# Editing a nanobody against the USP8 MIT domain

The starting design was a 121-residue nanobody whose three CDR loops lay against the helical MIT domain of human ubiquitin carboxyl-terminal hydrolase 8 (USP8). All structures and binding outcomes here were computed, not measured.

Target sequence: TKSYVHSALKIFKTAEECRLDRDEERAYVLYMKYVTVYNLIKKRPDFKQQQDYFHSILGPGNIKKAVEEAERLSESLKLRYEEA

Starting nanobody: QVQLVESGGGVVQPGRSLRLSCAASGFRFIIYDTGWYRQAPGKQRELVASIVGLEAITNYADSVKGRFTISRDNSKNTMYLQMNSLKPEDTAVYYCAKHVYSDDFDDYYYWGQGTQVTVSS

The predicted pose of the binder on its target:
């Protein structure tokens, strides 16, 4: 059973919840984790045979959103720590 | 704007070592899938090593395992490739690369200009 793709989607959705709740440190870590898992999925030997399935679960814009939010949160967290 | 600048290439004898550096601007290595690729004359560009995420998960081509080490220094936003026990077959242009993610899963790579490594007696 291939549950790792669904786990990746859950990581992304949890990152989104944390961001909306303004838990920026946790959101940052979860977006970064999504990027890591996304890249590991694409490197699997069986990716090409199953890519339509993977794409149907992962959502087409989620990876771009994840890296963009990670960049924003990284700068926001850096500024917060510098001003503290 | 995104920029990748490789350095550290050169001409060395078999068995020697080189360390390549890739300085980046416009993005953070820690966020993206990044790595080193190489292309020898008449051959396809091939993955040498990659490093991904906060956990710095690495992957190596079989031909370089045990001899090459990818690393990064996040404070300097610089990625490295330590190349030990160099062989003539390692002769190639080495490229630093960054994964570019798209809205439709049509991802691609942004490449530096490359640095030449030549291993010959």
């Amino acid at each position: 059973t291939k549950s790792y793709v669904h786990s990746a989607l859950k990581i992304f959705k949890t990152a989104e919840e944390c961001r909306l709740d303004r838990d920026e440190e946790r959101a940052y870590v979860l977006y970064m984790k999504y990027v890591t898992v996304y890249n590991l999925i694409k490197k699997r030997p069986d990716f090409k045979q199953q890519q339509d399935y993977f794409h149907s679960i992962l959502g087409p814009g989620n990876i771009k959103k994840a890296v963009e939010e990670a960049e924003r949160l990284s700068e926001s967290l850096k500024l917060r720590y510098e001003e503290a | 704007q995104v920029q990748l600048v490789e350095s550290g290439g050169g001409v060395v004898q078999p068995g020697r070592s080189l360390r390549l550096s890739c300085a980046a601007s416009g993005f953070r290595f820690i966020i993206y899938d990044t790595g080193w690729y190489r292309q020898a004359p008449g051959k396809q560009r091939e993955l040498v090593a990659s490093i991904v995420g906060l956990e710095a998960i690495t992957n190596y081509a079989d031909s370089v395992k045990g001899r090459f080490t990818i690393s990064r220094d996040n404070s300097k936003n610089t990625m490295y490739l330590q190349m030990n026990s160099l062989k003539p077959e390692d002769t190639a242009v080495y490229y630093c690369a960054k994964h570019v993610y798209s809205d439709d899963f049509d991802d691609y790579y942004y490449w530096g200009q490359g640095t030449q490594v030549t291993v010959s007696s």

Numbering is sequential along each chain, with no antibody scheme. In CDR1, I30, I31 and Y32 covered target M32, V67, A70 and E71, while D33 paired with target K43. CDR2 lay along the target helix from V29 to K43. In CDR3, Y101 sat between target helices, F105 reached the target loop at G59 and P60, and D107 engaged target Y38 and K42.

## Candidate 1: D33S, Y101L

Besides its salt bridge, binder D33 touched target N39. Binder Y101 rested against target V35, Y38, I63 and V67 and hydrogen-bonded to N39.

With serine and leucine there, the candidate scored far below the start and was dropped. It could not be placed reliably. Both shorter side chains may have fallen short of their partners, but their effects were inseparable.

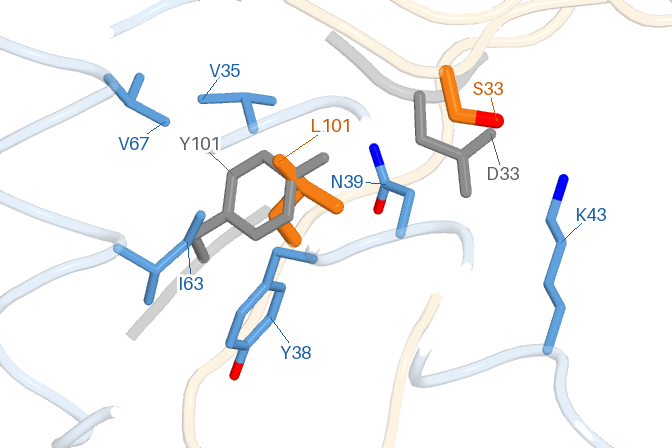
Y101L and D33S, with old side chains gray and new ones orange, beside target Y38, N39, K43 and V67 in blue. In every panel, a dashed line is a polar contact in that particular model; a bond that most other predictions lack is treated as absent in the text.

## Candidate 2: V52I, S102G, F105Y

Binder V52 touched target T36 and N39, S102 grazed target P60, I63 and K64, and F105 lay against target Y38, H55 and L58 through P60.

The candidate ranked lower, so the start stayed. I52 added target K43, G102 only brushed target P60, and Y105 traded packing on target Y38 and L58 for hydrogen bonds to the H55 and L58 backbone. Binder H99 also lost its bond to target N39. Lost packing or a floppier glycine loop may have been responsible.

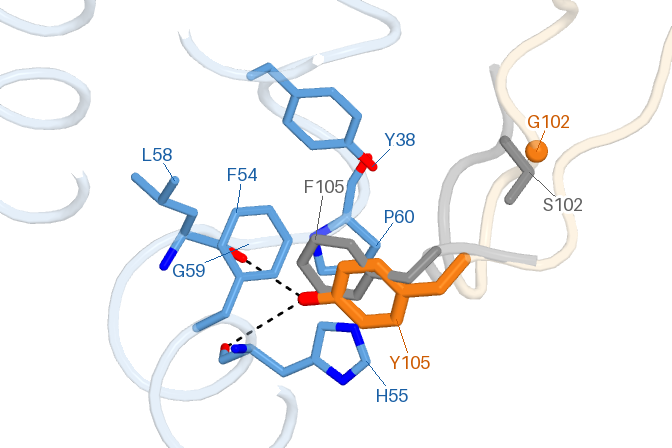
F105Y and S102G near target Y38, H55, L58 and P60.

## Candidate 3: H99E, F105Y

Binder H99 hydrogen-bonded to target N39, and F105 spanned target Y38 and the H55 to P60 stretch.

The pair scored about level with the start and was not kept. E99 formed a salt bridge with target K42, while Y105 bonded to the backbone of target H55 but left Y38 and L58. Polar gains may have offset the losses.

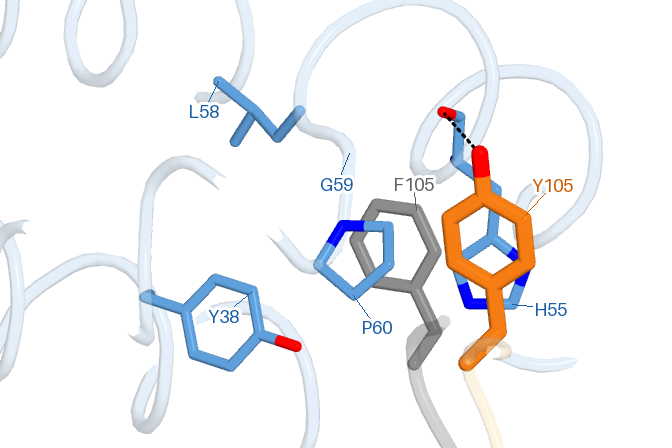
F105Y beside target Y38, H55, L58, G59 and P60.

## Candidate 4: H99Q, Y101M, F105R

Binder H99 and Y101 both hydrogen-bonded to target N39, and the rings of Y101 and F105 both met target Y38.

These edits were predicted to diminish binding sharply and were discarded. No dependable pose emerged. Replacing two rings with flexible chains, one charged, plausibly spoiled the fit to a largely nonpolar surface.

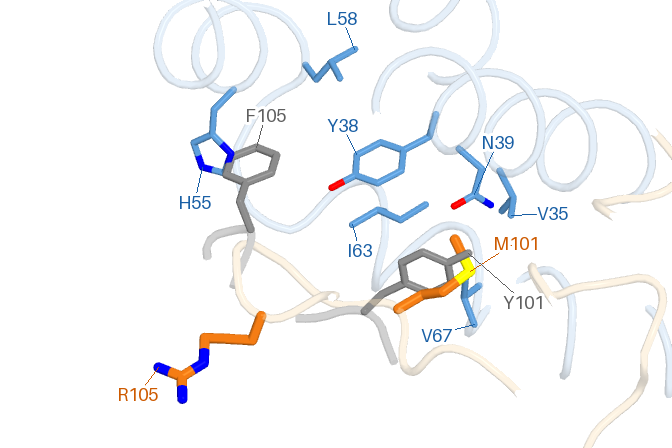
Y101M and F105R with target V35, Y38, N39, H55 and I63.

## Candidate 5: L54F, D103S

Binder L54 leaned on target V29 and M32, whereas D103 only skimmed target P60, G61 and K64.

The ranking hardly moved, and the start remained the running best. F54 shifted to target M32 and K33, and S103 made a main-chain hydrogen bond with target G61. Binder I30 came off target M32, so the edits seemed mostly to redistribute contacts.

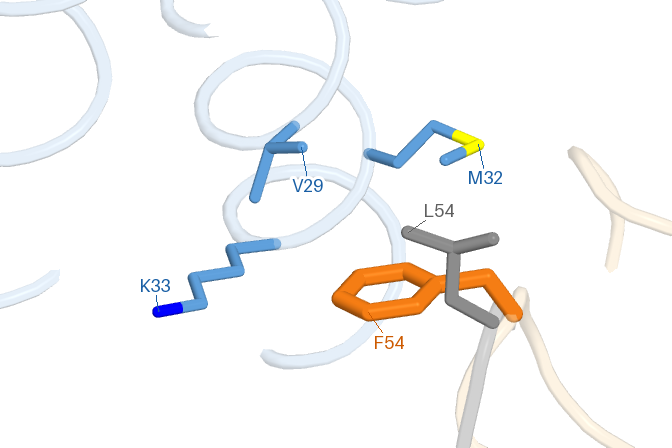
L54F beside target V29, M32 and K33.

## Candidate 6: D33E, V52I

Binder D33 touched target N39 and paired with K43, and binder V52 rested on target T36 and N39. Each edit added one carbon.

The candidate scored above the start and became the running best. E33 kept the salt bridge, and both new side chains now packed against target K43, although binder S50 lost its bond to that lysine. The backbone of binder R28 also bonded to target E71. Extra reach with unchanged chemistry probably suited this helix, though neither edit was tested alone.

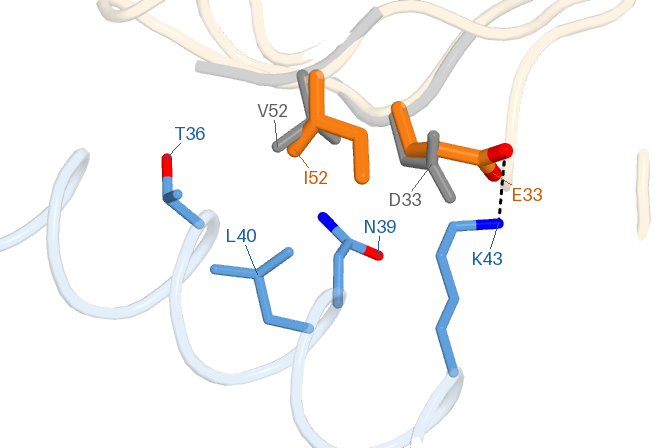
V52I and D33E against target T36, N39, L40 and K43.

## Candidate 7: Y32K, Y101I, D103T

Binder Y32 touched target V67 and hydrogen-bonded to E71. Binder Y101 bridged the helices, and the D103 backbone now bonded to target G61.

This combination ranked far lower than the running best and was set aside. Its placement was too uncertain to read. Lysine might have paired with target E71, but isoleucine could supply neither the reach nor the hydroxyl of Y101.

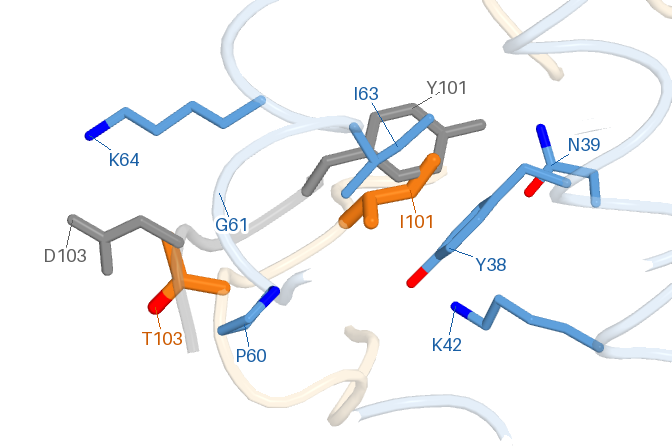
Y101I and D103T near target Y38, N39, G61 and I63.

## Candidate 8: Y32D, I52H, Y101L

Binder Y32 met target V67 and E71, I52 covered target T36, N39 and K43, and Y101 stretched from target N39 to V67.

The edits were expected to hurt binding badly, and none was retained. The model found no convincing arrangement. Aspartate near target E71 may have added repulsion to the loss of both tyrosines.

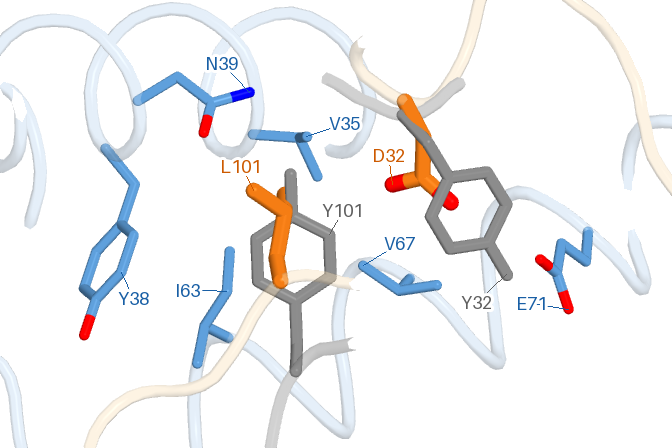
Y101L and Y32D with target Y38, N39, V67 and E71.

## Candidate 9: Y101W, D103A

Binder Y101 filled the space among target V35, Y38, N39, I63 and V67, and D103 held target G61 through its backbone.

The candidate scored far below the running best, which stood. There was no trustworthy pose. Since alanine can still make a backbone bond, tryptophan was the likelier cause: it is aromatic, but bulkier and without the hydroxyl.

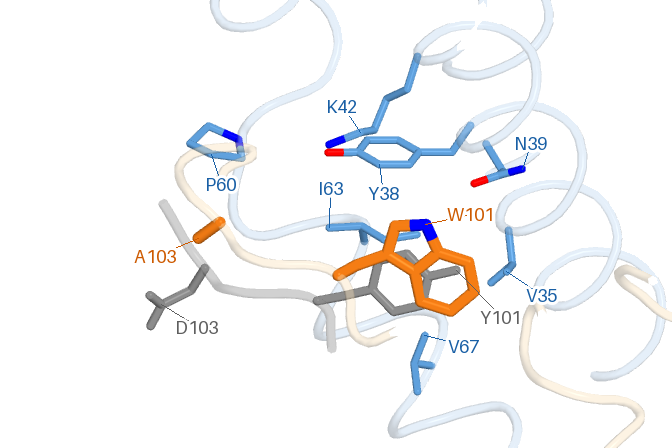
Y101W and D103A among target V35, Y38, N39, P60 and I63.

## Candidate 10: Y101I, S102D, D103Y

Binder Y101 bonded to target N39, S102 brushed target I63 and K64, and D103 met the backbone of target G61.

Predicted binding fell steeply, and the edits were dropped. Again the complex was poorly defined. Every replacement of Y101 so far had ended this way, which implicated the tyrosine, although other edits had always accompanied it.

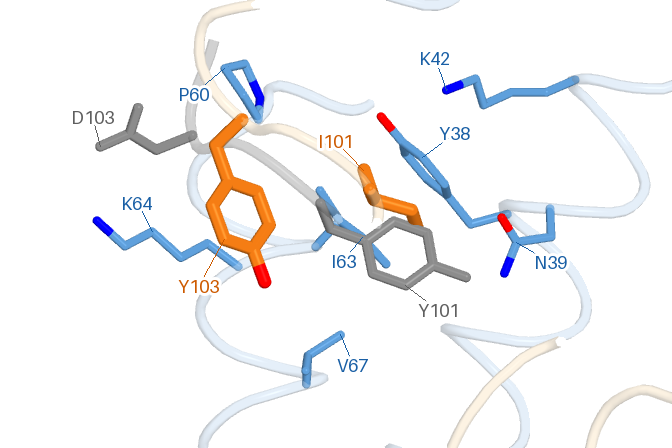
Y101I and D103Y near target Y38, N39, P60 and K64.

## Candidate 11: R28T, H99K, S102T

Binder R28 bonded to target E71 through its backbone. H99 by now made only glancing contact with target N39 and K42, as S102 did with target I63 and K64.

The trio was predicted to boost binding and became the running best. T28 kept the backbone bond and added a side-chain bond to target E71, while K99 and T102 stayed peripheral. Binder D103 gained a salt bridge to target K64, and the F105 backbone bonded to target K42. The T28 hydroxyl offered the most direct explanation, but a resettled CDR3 may have contributed.

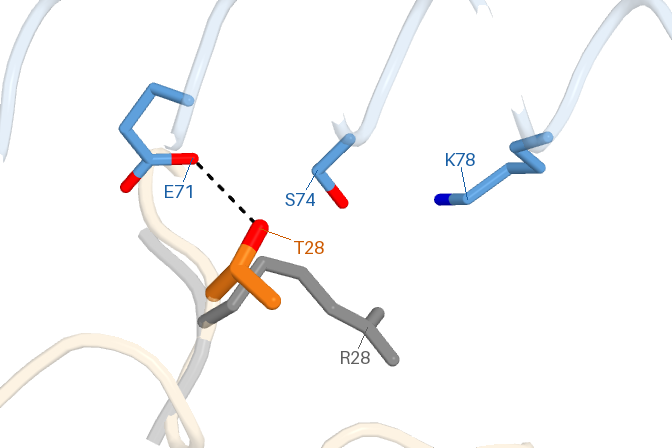
R28T beside target E71, S74 and K78.

## Candidate 12: V100N, D106N

Neither V100 nor D106, both in CDR3, touched the target consistently.

The candidate ranked about even with the running best and was not adopted. Neither asparagine found a lasting partner. Binder I57 regained target L40 while D103 lost its bridge to target K64, perhaps an even trade.

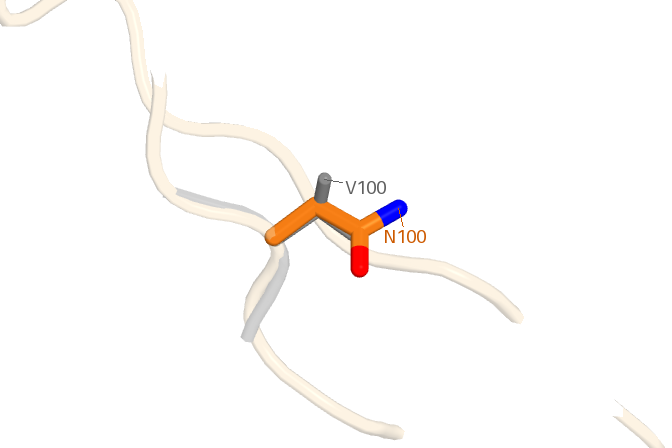
V100N, with no target residue close enough to draw.

## Candidate 13: T28V, L54R, D103S

Binder T28 bonded to target E71, L54 now only grazed target M32 and T36, and D103 engaged target G61 and K64.

Expected binding was essentially unchanged, and the running best stayed. Binder V28 and S103 kept their backbone bonds, V28 packed against target E71, and R54 lay on target M32. The T28 hydroxyl and D103 salt bridge therefore looked dispensable, or at least replaceable by packing.

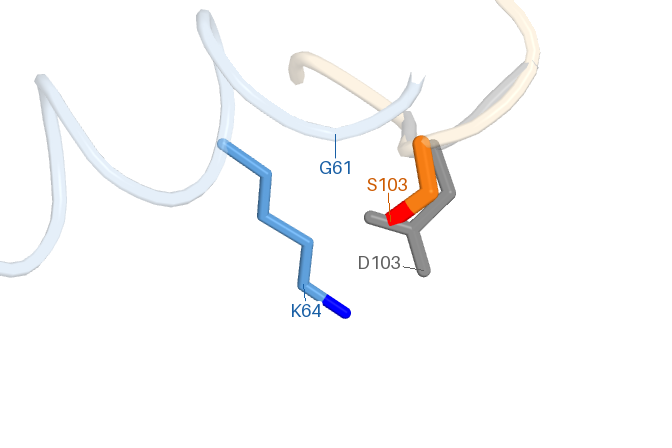
D103S beside target G61 and K64.

## Candidate 14: T28N, I31M, Y32F

In CDR1, T28 and Y32 hydrogen-bonded to target E71, and I31 nestled against target M32, V67, A70 and E71.

The candidate ranked far lower and was discarded. N28 made no stable contact, M31 lost target V67, and F32 kept target V67 but lost E71. Stripping these hydrogen bonds from the glutamate was a likely cause, alongside looser packing.

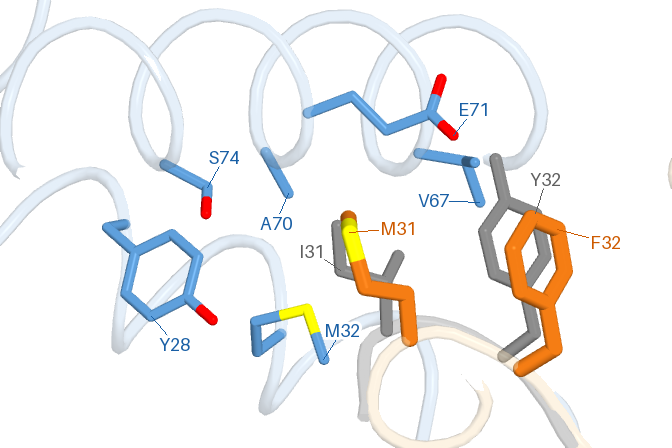
I31M and Y32F with target M32, V67, A70 and E71.

## Candidate 15: F29V, V100N, D106N

Binder F29 in CDR1, like V100 and D106 in CDR3, had no persistent target contact.

This candidate scored slightly above the running best and replaced it. The new residues also lacked steady contacts, and binder D103 lost its bridge to target K64, so contacts did not explain the gain. The asparagines alone had been neutral in candidate 12, which pointed tentatively to F29V.

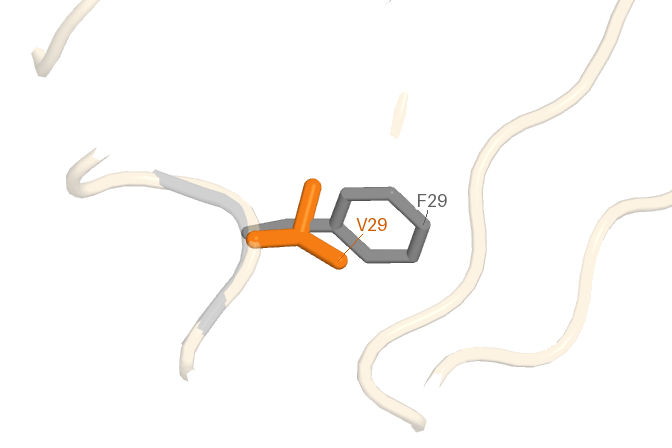
F29V, with no target residue near enough to show.

## The overall best and what the target favored

Candidate 15 was the overall best, carrying R28T, F29V, D33E, V52I, H99K, V100N, S102T and D106N. It ranked far higher than the start, with a confidently predicted interface.

Final nanobody: QVQLVESGGGVVQPGRSLRLSCAASGFTVIIYETGWYRQAPGKQRELVASIIGLEAITNYADSVKGRFTISRDNSKNTMYLQMNSLKPEDTAVYYCAKKNYTDDFNDYYYWGQGTQVTVSS

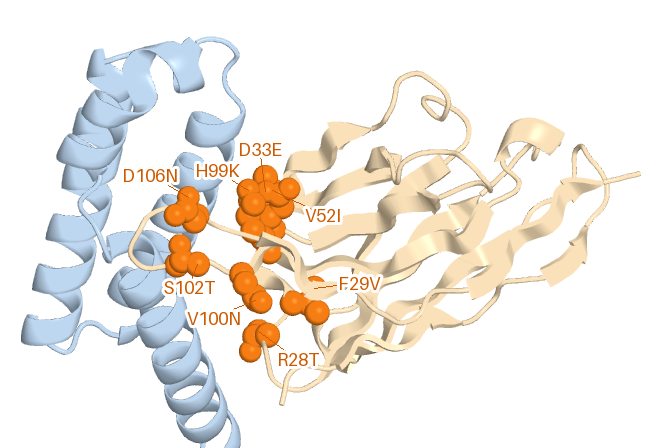
The final complex, with the target pale blue, the binder pale orange and side chains that differ from the start as orange spheres.

The predictions favored tyrosine at binder position 101, packed between the helices and bonded to target N39. Nearby, phenylalanine at 105 retained contact with target Y38 that tyrosine gave up, and the unedited D107 paired with target K42. In CDR1, they favored I31 on the nonpolar patch, with Y32 and the backbone at 28 bonding to target E71; threonine or valine served at 28. Around target K43, they favored glutamate at 33 together with isoleucine at 52.

Binder positions 54, 99 and 103 tolerated some variety, although K99 ended near the like charge of target K43. The combinations to avoid, by these predictions, were those that replaced Y101, even with tryptophan, or disrupted the CDR1 packing and hydrogen bonds around target E71.